# Fitting a nanobody to a HicB antitoxin

A protein surface that mixes acidic side chains, hydrocarbon and exposed backbone poses a problem of chemical accounting. Covering nonpolar atoms releases water and usually helps binding, but a polar group that loses its water needs a new partner. The surface in question here belonged to a bacterial HicB family antitoxin from a type II toxin-antitoxin system, and the binder was a nanobody.

Target sequence, possibly a single domain of the protein: MKFVITLERDEDGIWIAECPSIPGCISQGATKDEAVASIHEAILGCLEVRAEQGMPLTVETRLVEVAVA

Starting nanobody: QVQLQESGGGLVQPGGSLRLSCAASGTVDFLGLMGWYRQAPGKERELVASINVSGSATYAESVEGRFTISRDNVKNTLYLQMNSLKPEDTAMYYCRDFTTKSWGQGTQVTVSS

This is the structural model for those sequences.
């Protein structure tokens, strides 16, 4: 499966990676590459926990086109 | 809504140790990234350590090698083991859940002779 992730450097200088289709799936790293490796692990862990709890593995996400001035 | 309660702060001599705990309660379905922050009087709040669901941790340079963050996903509890404490570690320590952006009320750590 493929997942979209977001990456942002926070106010404390660490990289925050988040997987929007999996609620609570957030991870971090000192570098961008470390955050990407870390979110990969976090996705697997979150899917396992959600499966154990009988929850839907993901929530629906969609692309929306917006005209920007 | 998650509610966070810190405990374990206190007065300790330089070189001493403390272990902080953060108990999460309320509507707790899943705790993702969590962290410890601290704020000394007159200073900005700073990230001390963070830990993800898989146990991967990061540390501020000022505490690396002395502090250890850990979590118990069964008890929904976050820990900070603080060793080799220094006067500059004196601060109010806060627990944060990054998913809900929730903060605890804080626990005071004071390091002085």
């Amino acid at each position: 499966m493929k997942f979209v992730i977001t990456l942002e450097r926070d106010e404390d200088g660490i990289w925050i990676a988040e997987c929007p289709s999996i609620p609570g799936c957030i991870s971090q790293g000192a570098t961008k590459d470390e955050a990407v490796a870390s979110i990969h692990e976090a996705i697997l862990g979150c899917l396992e926990v959600r499966a154990e709890q009988g929850m839907p593995l993901t929530v629906e996400t969609r692309l929306v086109e917006v005209a920007v001035a | 809504q998650v509610q966070l309660q810190e405990s374990g702060g206190g007065l300790v001599q330089p070189g001493g140790s403390l272990r902080l705990s953060c108990a999460a309660s309320g509507t707790v379905d899943f705790l993702g990234l969590m962290g410890w922050y601290r704020q000394a009087p007159g200073k900005e709040r700073e990230l001390v350590a963070s830990i993800n669901v898989s146990g991967s941790a990061t540390y501020a340079e000022s505490v690396e090698g002395r502090f250890t963050i850990s979590r118990d996903n069964v008890k929904n509890t976050l820990y900070l083991q603080m060793n080799s404490l220094k006067p500059e570690d004196t601060a109010m320590y806060y627990c944060r859940d990054f998913t809900t952006k929730s903060w605890g009320q804080g626990t005071q750590v004071t390091v002085s002779s």

All structures and binding outcomes were computed, not measured, and reflect how a model judged each predicted interface. Residues are numbered sequentially along each chain, without an antibody numbering scheme. Each variant made one change to the running best, beginning with the starting nanobody, which the model could not place on the target with confidence.

## A57E

The first variant, A57E in CDR2, scored level with the starting design. Neither had a dependable pose, so there were no contacts to show what the added negative charge did. The alanine was kept.

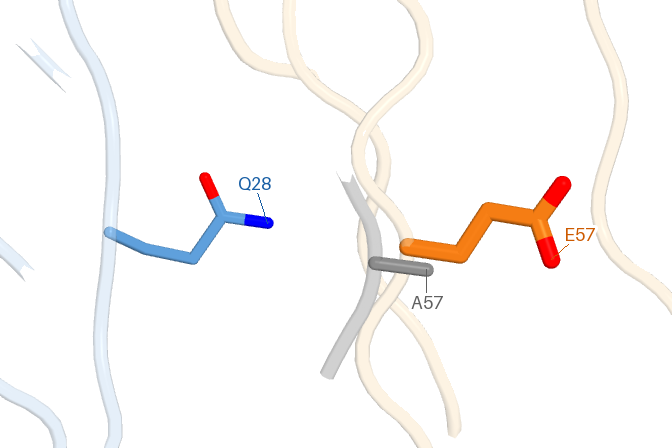
A57E is shown with target Q28, with the old side chain in gray, the new one in orange and target residues in blue. Only one of the repeated predictions is pictured each time, with dashes for its possible hydrogen bonds; the description keeps to bonds found in a majority of the models.

## F30I

F30I, in CDR1, was predicted to stabilize the complex. The nanobody now settled into a defined position, with its I30 resting against C46, V49 and R50 on a target helix. Cysteine, valine and the hydrocarbon stem of arginine can all accept a nonpolar neighbor. A compact, branched side chain may have suited them better than a broad ring, although the phenylalanine offered no reliable pose for comparison. This variant became the running best.

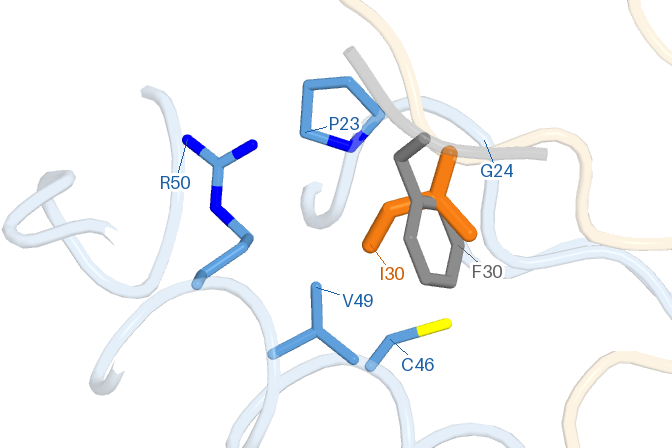
F30I is shown with target P23, G24, C46, V49 and R50.

## D29N

Next door in CDR1, D29N was computed to be unfavorable. The binder's D29 had only grazed target P23, yet with asparagine the model lost confidence in the whole pose. The change removed a charge while preserving size, and so faint a contact did not explain its effect. D29 stayed.

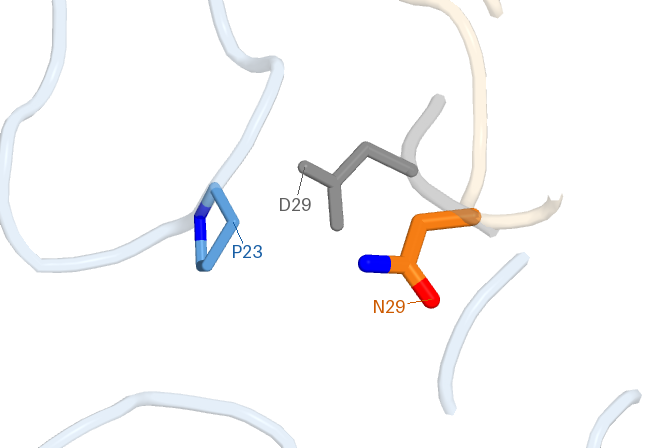
D29N is shown with target P23.

## S56Y

With S56Y in CDR2, the nanobody was expected to be a stronger binder. The serine had made a backbone hydrogen bond to Q28 on a target strand. Tyrosine kept that bond and also lay against target Q28 and the helical S38. The added coverage by its ring plausibly outweighed the loss of a hydrogen bond between binder N52 and target S38. Y56 joined I30 in the running best.

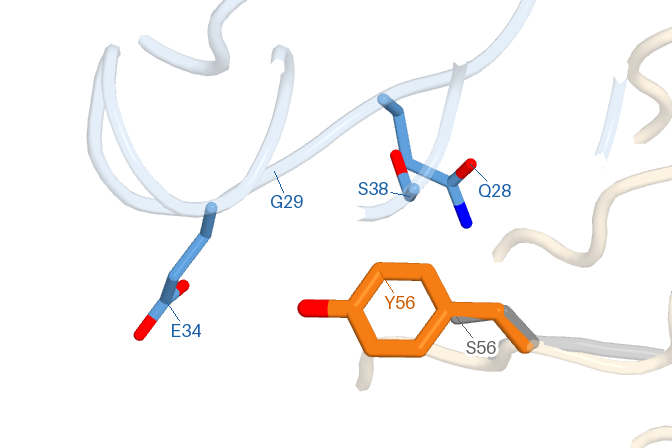
S56Y is shown with target Q28, G29, E34 and S38.

## Y56Q

Changing the same position again, Y56Q scored below the running best. Glutamine retained the backbone bond to target Q28, donated or accepted a hydrogen bond at target S38, and touched both S38 and E41. However, it no longer packed against Q28, and binder framework residue L47 lost contact with target D12.

An extra hydrogen bond was therefore no guarantee of progress. Since tyrosine outscored both serine and glutamine, a broad, rigid surface seemed more useful here than a polar group alone. Y56 was retained.

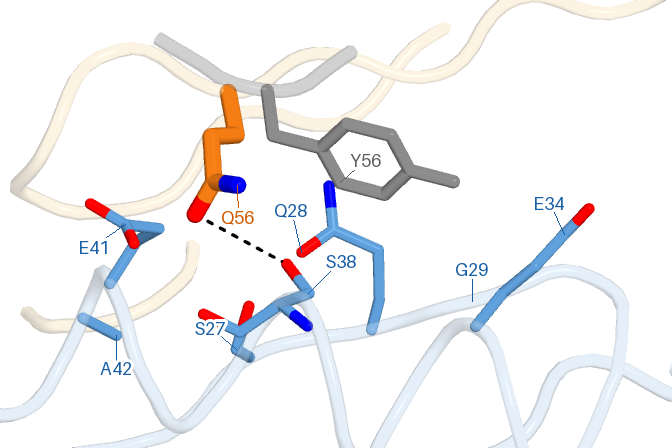
Y56Q is shown with target S27, Q28, G29, E34, S38, E41 and A42.

## N52L

N52L, also in CDR2, was computed to be favorable. Asparagine had touched and hydrogen-bonded to target S27. Leucine gave up the bond but reached from that strand residue across to E41 and A42 on the target helix. Being similar in size but nonpolar, it could probably fill this junction without the cost of stripping water from an amide.

Other contacts shifted too. Binder Y37 traded its hydrogen bond and packing with target D12 for contact with target I14. Binder R45 gained a salt bridge to target E11 and leaned against D12, while binder I30 left target C46. The predicted gain may have owed something to this wider adjustment. L52 was carried forward.

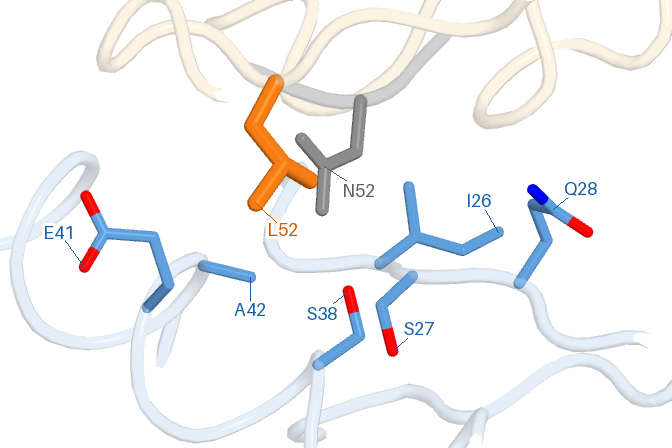
N52L is shown with target I26, S27, Q28, S38, E41 and A42.

## V53T

The CDR2 change V53T was predicted to destabilize the complex sharply. Valine had nestled against G45, C46 and V49 on the target helix, whereas threonine merely brushed the last two. The backbone hydrogen bond between binder G32 and target G24 also disappeared.

Threonine has nearly the shape of valine, with a hydroxyl in place of one methyl. The likely problem was thus polarity: this nonpolar patch offered the hydroxyl little in return for its lost water. V53 remained.

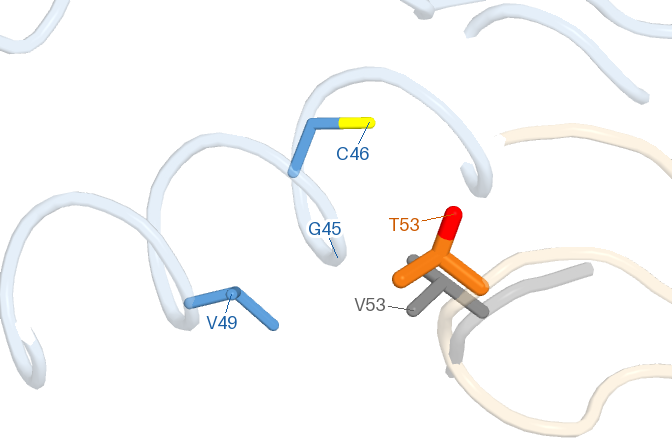
V53T is shown with target G45, C46 and V49.

## G32P

G32P in CDR1 scored far below the running best. Glycine had formed a backbone-to-backbone hydrogen bond with G24 in a target loop. Proline, which has no amide hydrogen and restricts the backbone, lost that bond and pressed against target G24 and C46 instead.

Binder T99 gained a hydrogen bond to the G24 backbone, but three other binder contacts went: I30 with target R50, V53 with target C46, and the hydrogen bond from S54 to target E41. The ring appeared to disturb the fit along the helix, and the change was dropped.

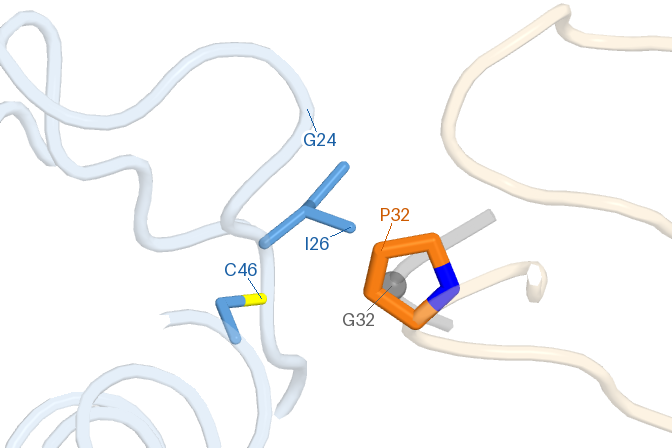
G32P is shown with target G24, I26 and C46.

## S54D

S54D, in CDR2, was expected to give a much weaker binder. Serine had sat against target E41 and hydrogen-bonded to it, but with aspartate no trustworthy pose emerged. Placing one carboxylate beside another probably exchanged an attraction for a repulsion. The running best kept S54.

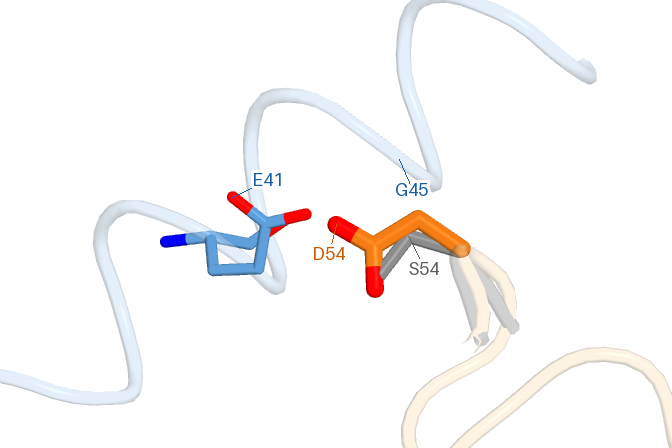
S54D is shown with target E41 and G45, with the variant overlaid on the earlier design's pose.

## L31G

L31G in CDR1 was predicted to destabilize the complex. The leucine had no consistent contact with the target, and glycine only skimmed target G24 and C46. The losses lay elsewhere: binder I30 left target R50, binder V53 left target C46, and binder G32 lost its backbone bond to target G24. Leucine may have supported the loop's shape, so that a flexible glycine loosened its neighbors. L31 was kept.

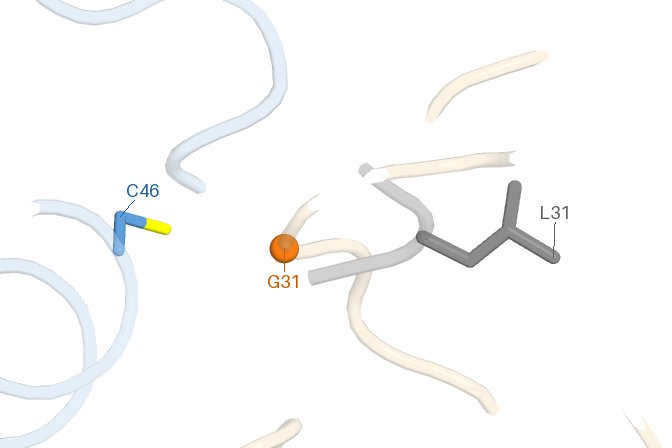
L31G is shown with target C46, with the old binder overlaid on the new pose.

## S54K

Back in CDR2, S54K was computed to be roughly neutral. Lysine gave up the serine's contacts with target E41 and extended along the helix, lying against target G45, E48 and V49 and forming salt bridges with target E48 and E52.

Exposed salt bridges compete with water, and fixing a long side chain costs freedom of motion, which may be why the exchange only broke even. Taken with S54D, this suggested that the acidic helix accepted a hydroxyl or a positive charge but resisted another acid. S54 stayed in place.

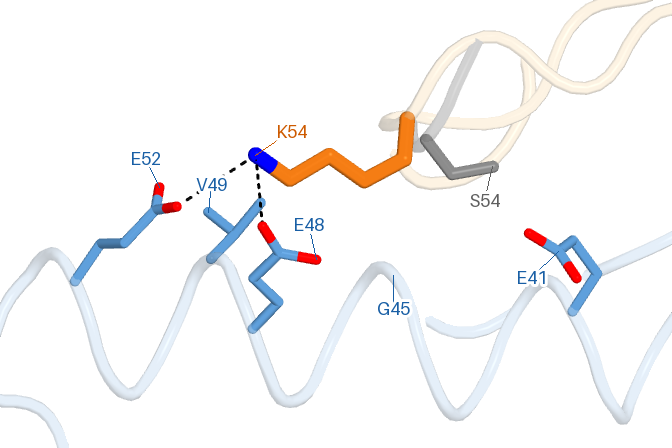
S54K is shown with target E41, G45, E48, V49 and E52.

## F98V

In CDR3, F98V was computed to be strongly unfavorable. Phenylalanine had covered I16 and I26 on the target's strands, and with valine the model could no longer settle on a pose. Valine is also hydrophobic, but it was probably too short to span the two isoleucines. F98 was retained.

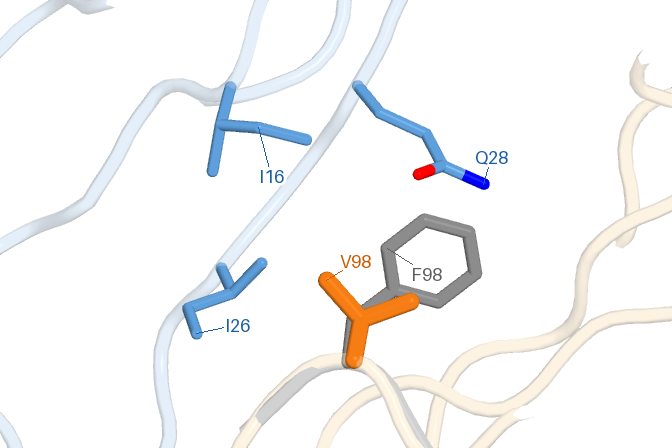
F98V is shown with target I16, I26 and Q28.

## G32S

G32S, in CDR1, scored below the running best. Serine hydrogen-bonded to the backbone of target I26, and binder T99 gained a bond to the backbone of target G24, but the glycine's own backbone link to G24 was gone. Unlike proline, serine still has an amide hydrogen, so even a small side chain seemed enough to upset the close approach of the two chains. Glycine stayed.

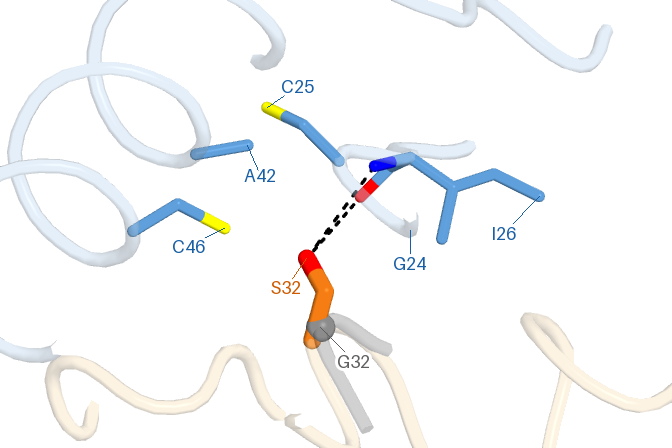
G32S is shown with target G24, C25, I26, A42 and C46.

## T99Y

The CDR3 change T99Y was predicted to stabilize the complex. Threonine had made only glancing contact with target G24 and I26, while tyrosine lay against the target loop at P23 and G24. A proline ring and the exposed backbone of a glycine make a good seat for an aromatic face, which plausibly accounted for the gain. The variant became the running best.

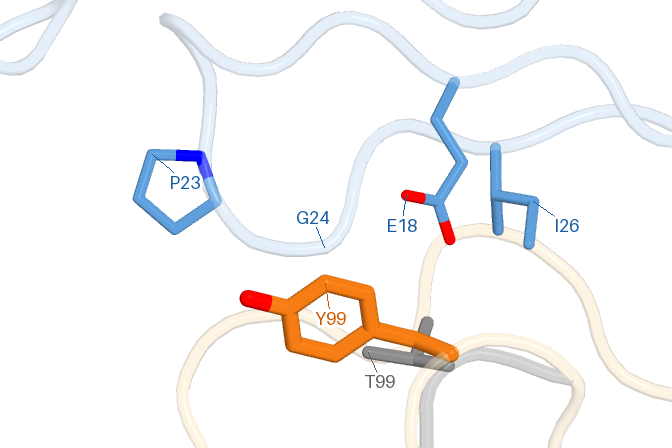
T99Y is shown with target E18, P23, G24 and I26.

## Y99G

Y99G, at the same position, was expected to yield a weaker binder. The packing against target P23 and G24 vanished, leaving a faint touch on target I26, and binder S54 no longer packed against target E41. With both threonine and glycine scoring below tyrosine, reaching and covering this loop appeared to be what mattered. Y99 was kept.

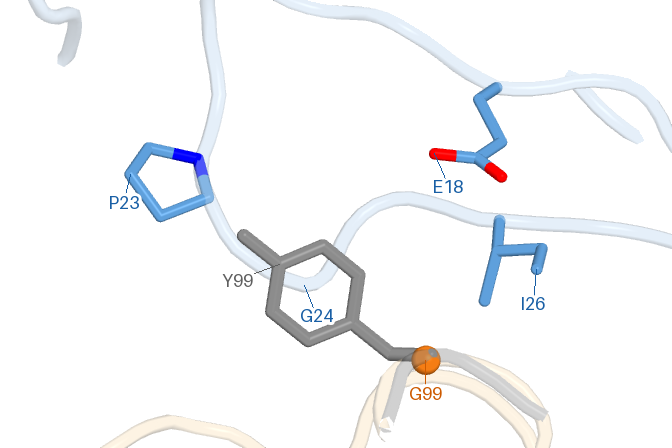
Y99G is shown with target E18, P23, G24 and I26.

## G32I

G32I in CDR1 was computed to be unfavorable. Isoleucine contacted target G24 and C46, and binder F98 picked up target Q28, but the backbone bond to G24 was lost again. Binder I30, L52 and V53 also parted from target R50, S27 and C46, respectively. All three replacements for glycine had broken the same bond, suggesting that this position had little room for a side chain of any chemistry. The change was not adopted.

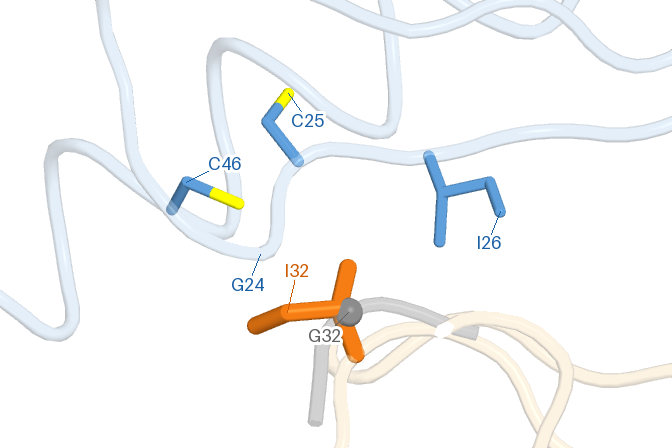
G32I is shown with target G24, C25, I26 and C46.

## The resulting nanobody

The best design overall carried F30I, N52L, S56Y and T99Y. It scored far above the starting nanobody, and its interface was predicted with confidence.

Final sequence: QVQLQESGGGLVQPGGSLRLSCAASGTVDILGLMGWYRQAPGKERELVASILVSGYATYAESVEGRFTISRDNVKNTLYLQMNSLKPEDTAMYYCRDFYTKSWGQGTQVTVSS

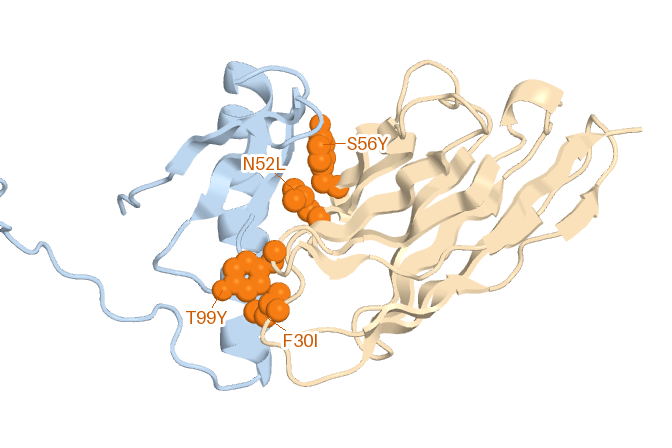
The whole final complex is shown with the target in pale blue, the binder in pale orange and the side chains that differ from the start as orange spheres.

## What this target wants from a binder

Along the target helix, the predictions favored aliphatic side chains: binder I30 against V49 and R50, binder V53 against G45, C46 and V49, and binder L52 spanning S27, E41 and A42. They favored aromatic rings at three binder positions, with F98 over target I16 and I26, Y99 over target P23 and G24, and Y56, which in the final model rested against target E41. Binder position 32 did best as glycine, bonded to the backbone of target G24, and position 54 accepted serine or lysine.

Several contacts in the final model were never tested by a change. Binder L33 lay across target I26, S27 and Q28, while binder S50 and T58 hydrogen-bonded to Q28. From the framework, Y37 and L47 covered target I14, with L47 also touching Q28, and R45 formed salt bridges with target E11 and D12.

The predictions argued against an acid at binder position 54, a hydroxyl at 53, a side chain at 32 and smaller residues at 56, 98 or 99. They also favored keeping binder D29 and L31, even though neither made much contact. Overall, close nonpolar packing around an intact backbone hydrogen bond was predicted to serve this target better than additional polar contacts.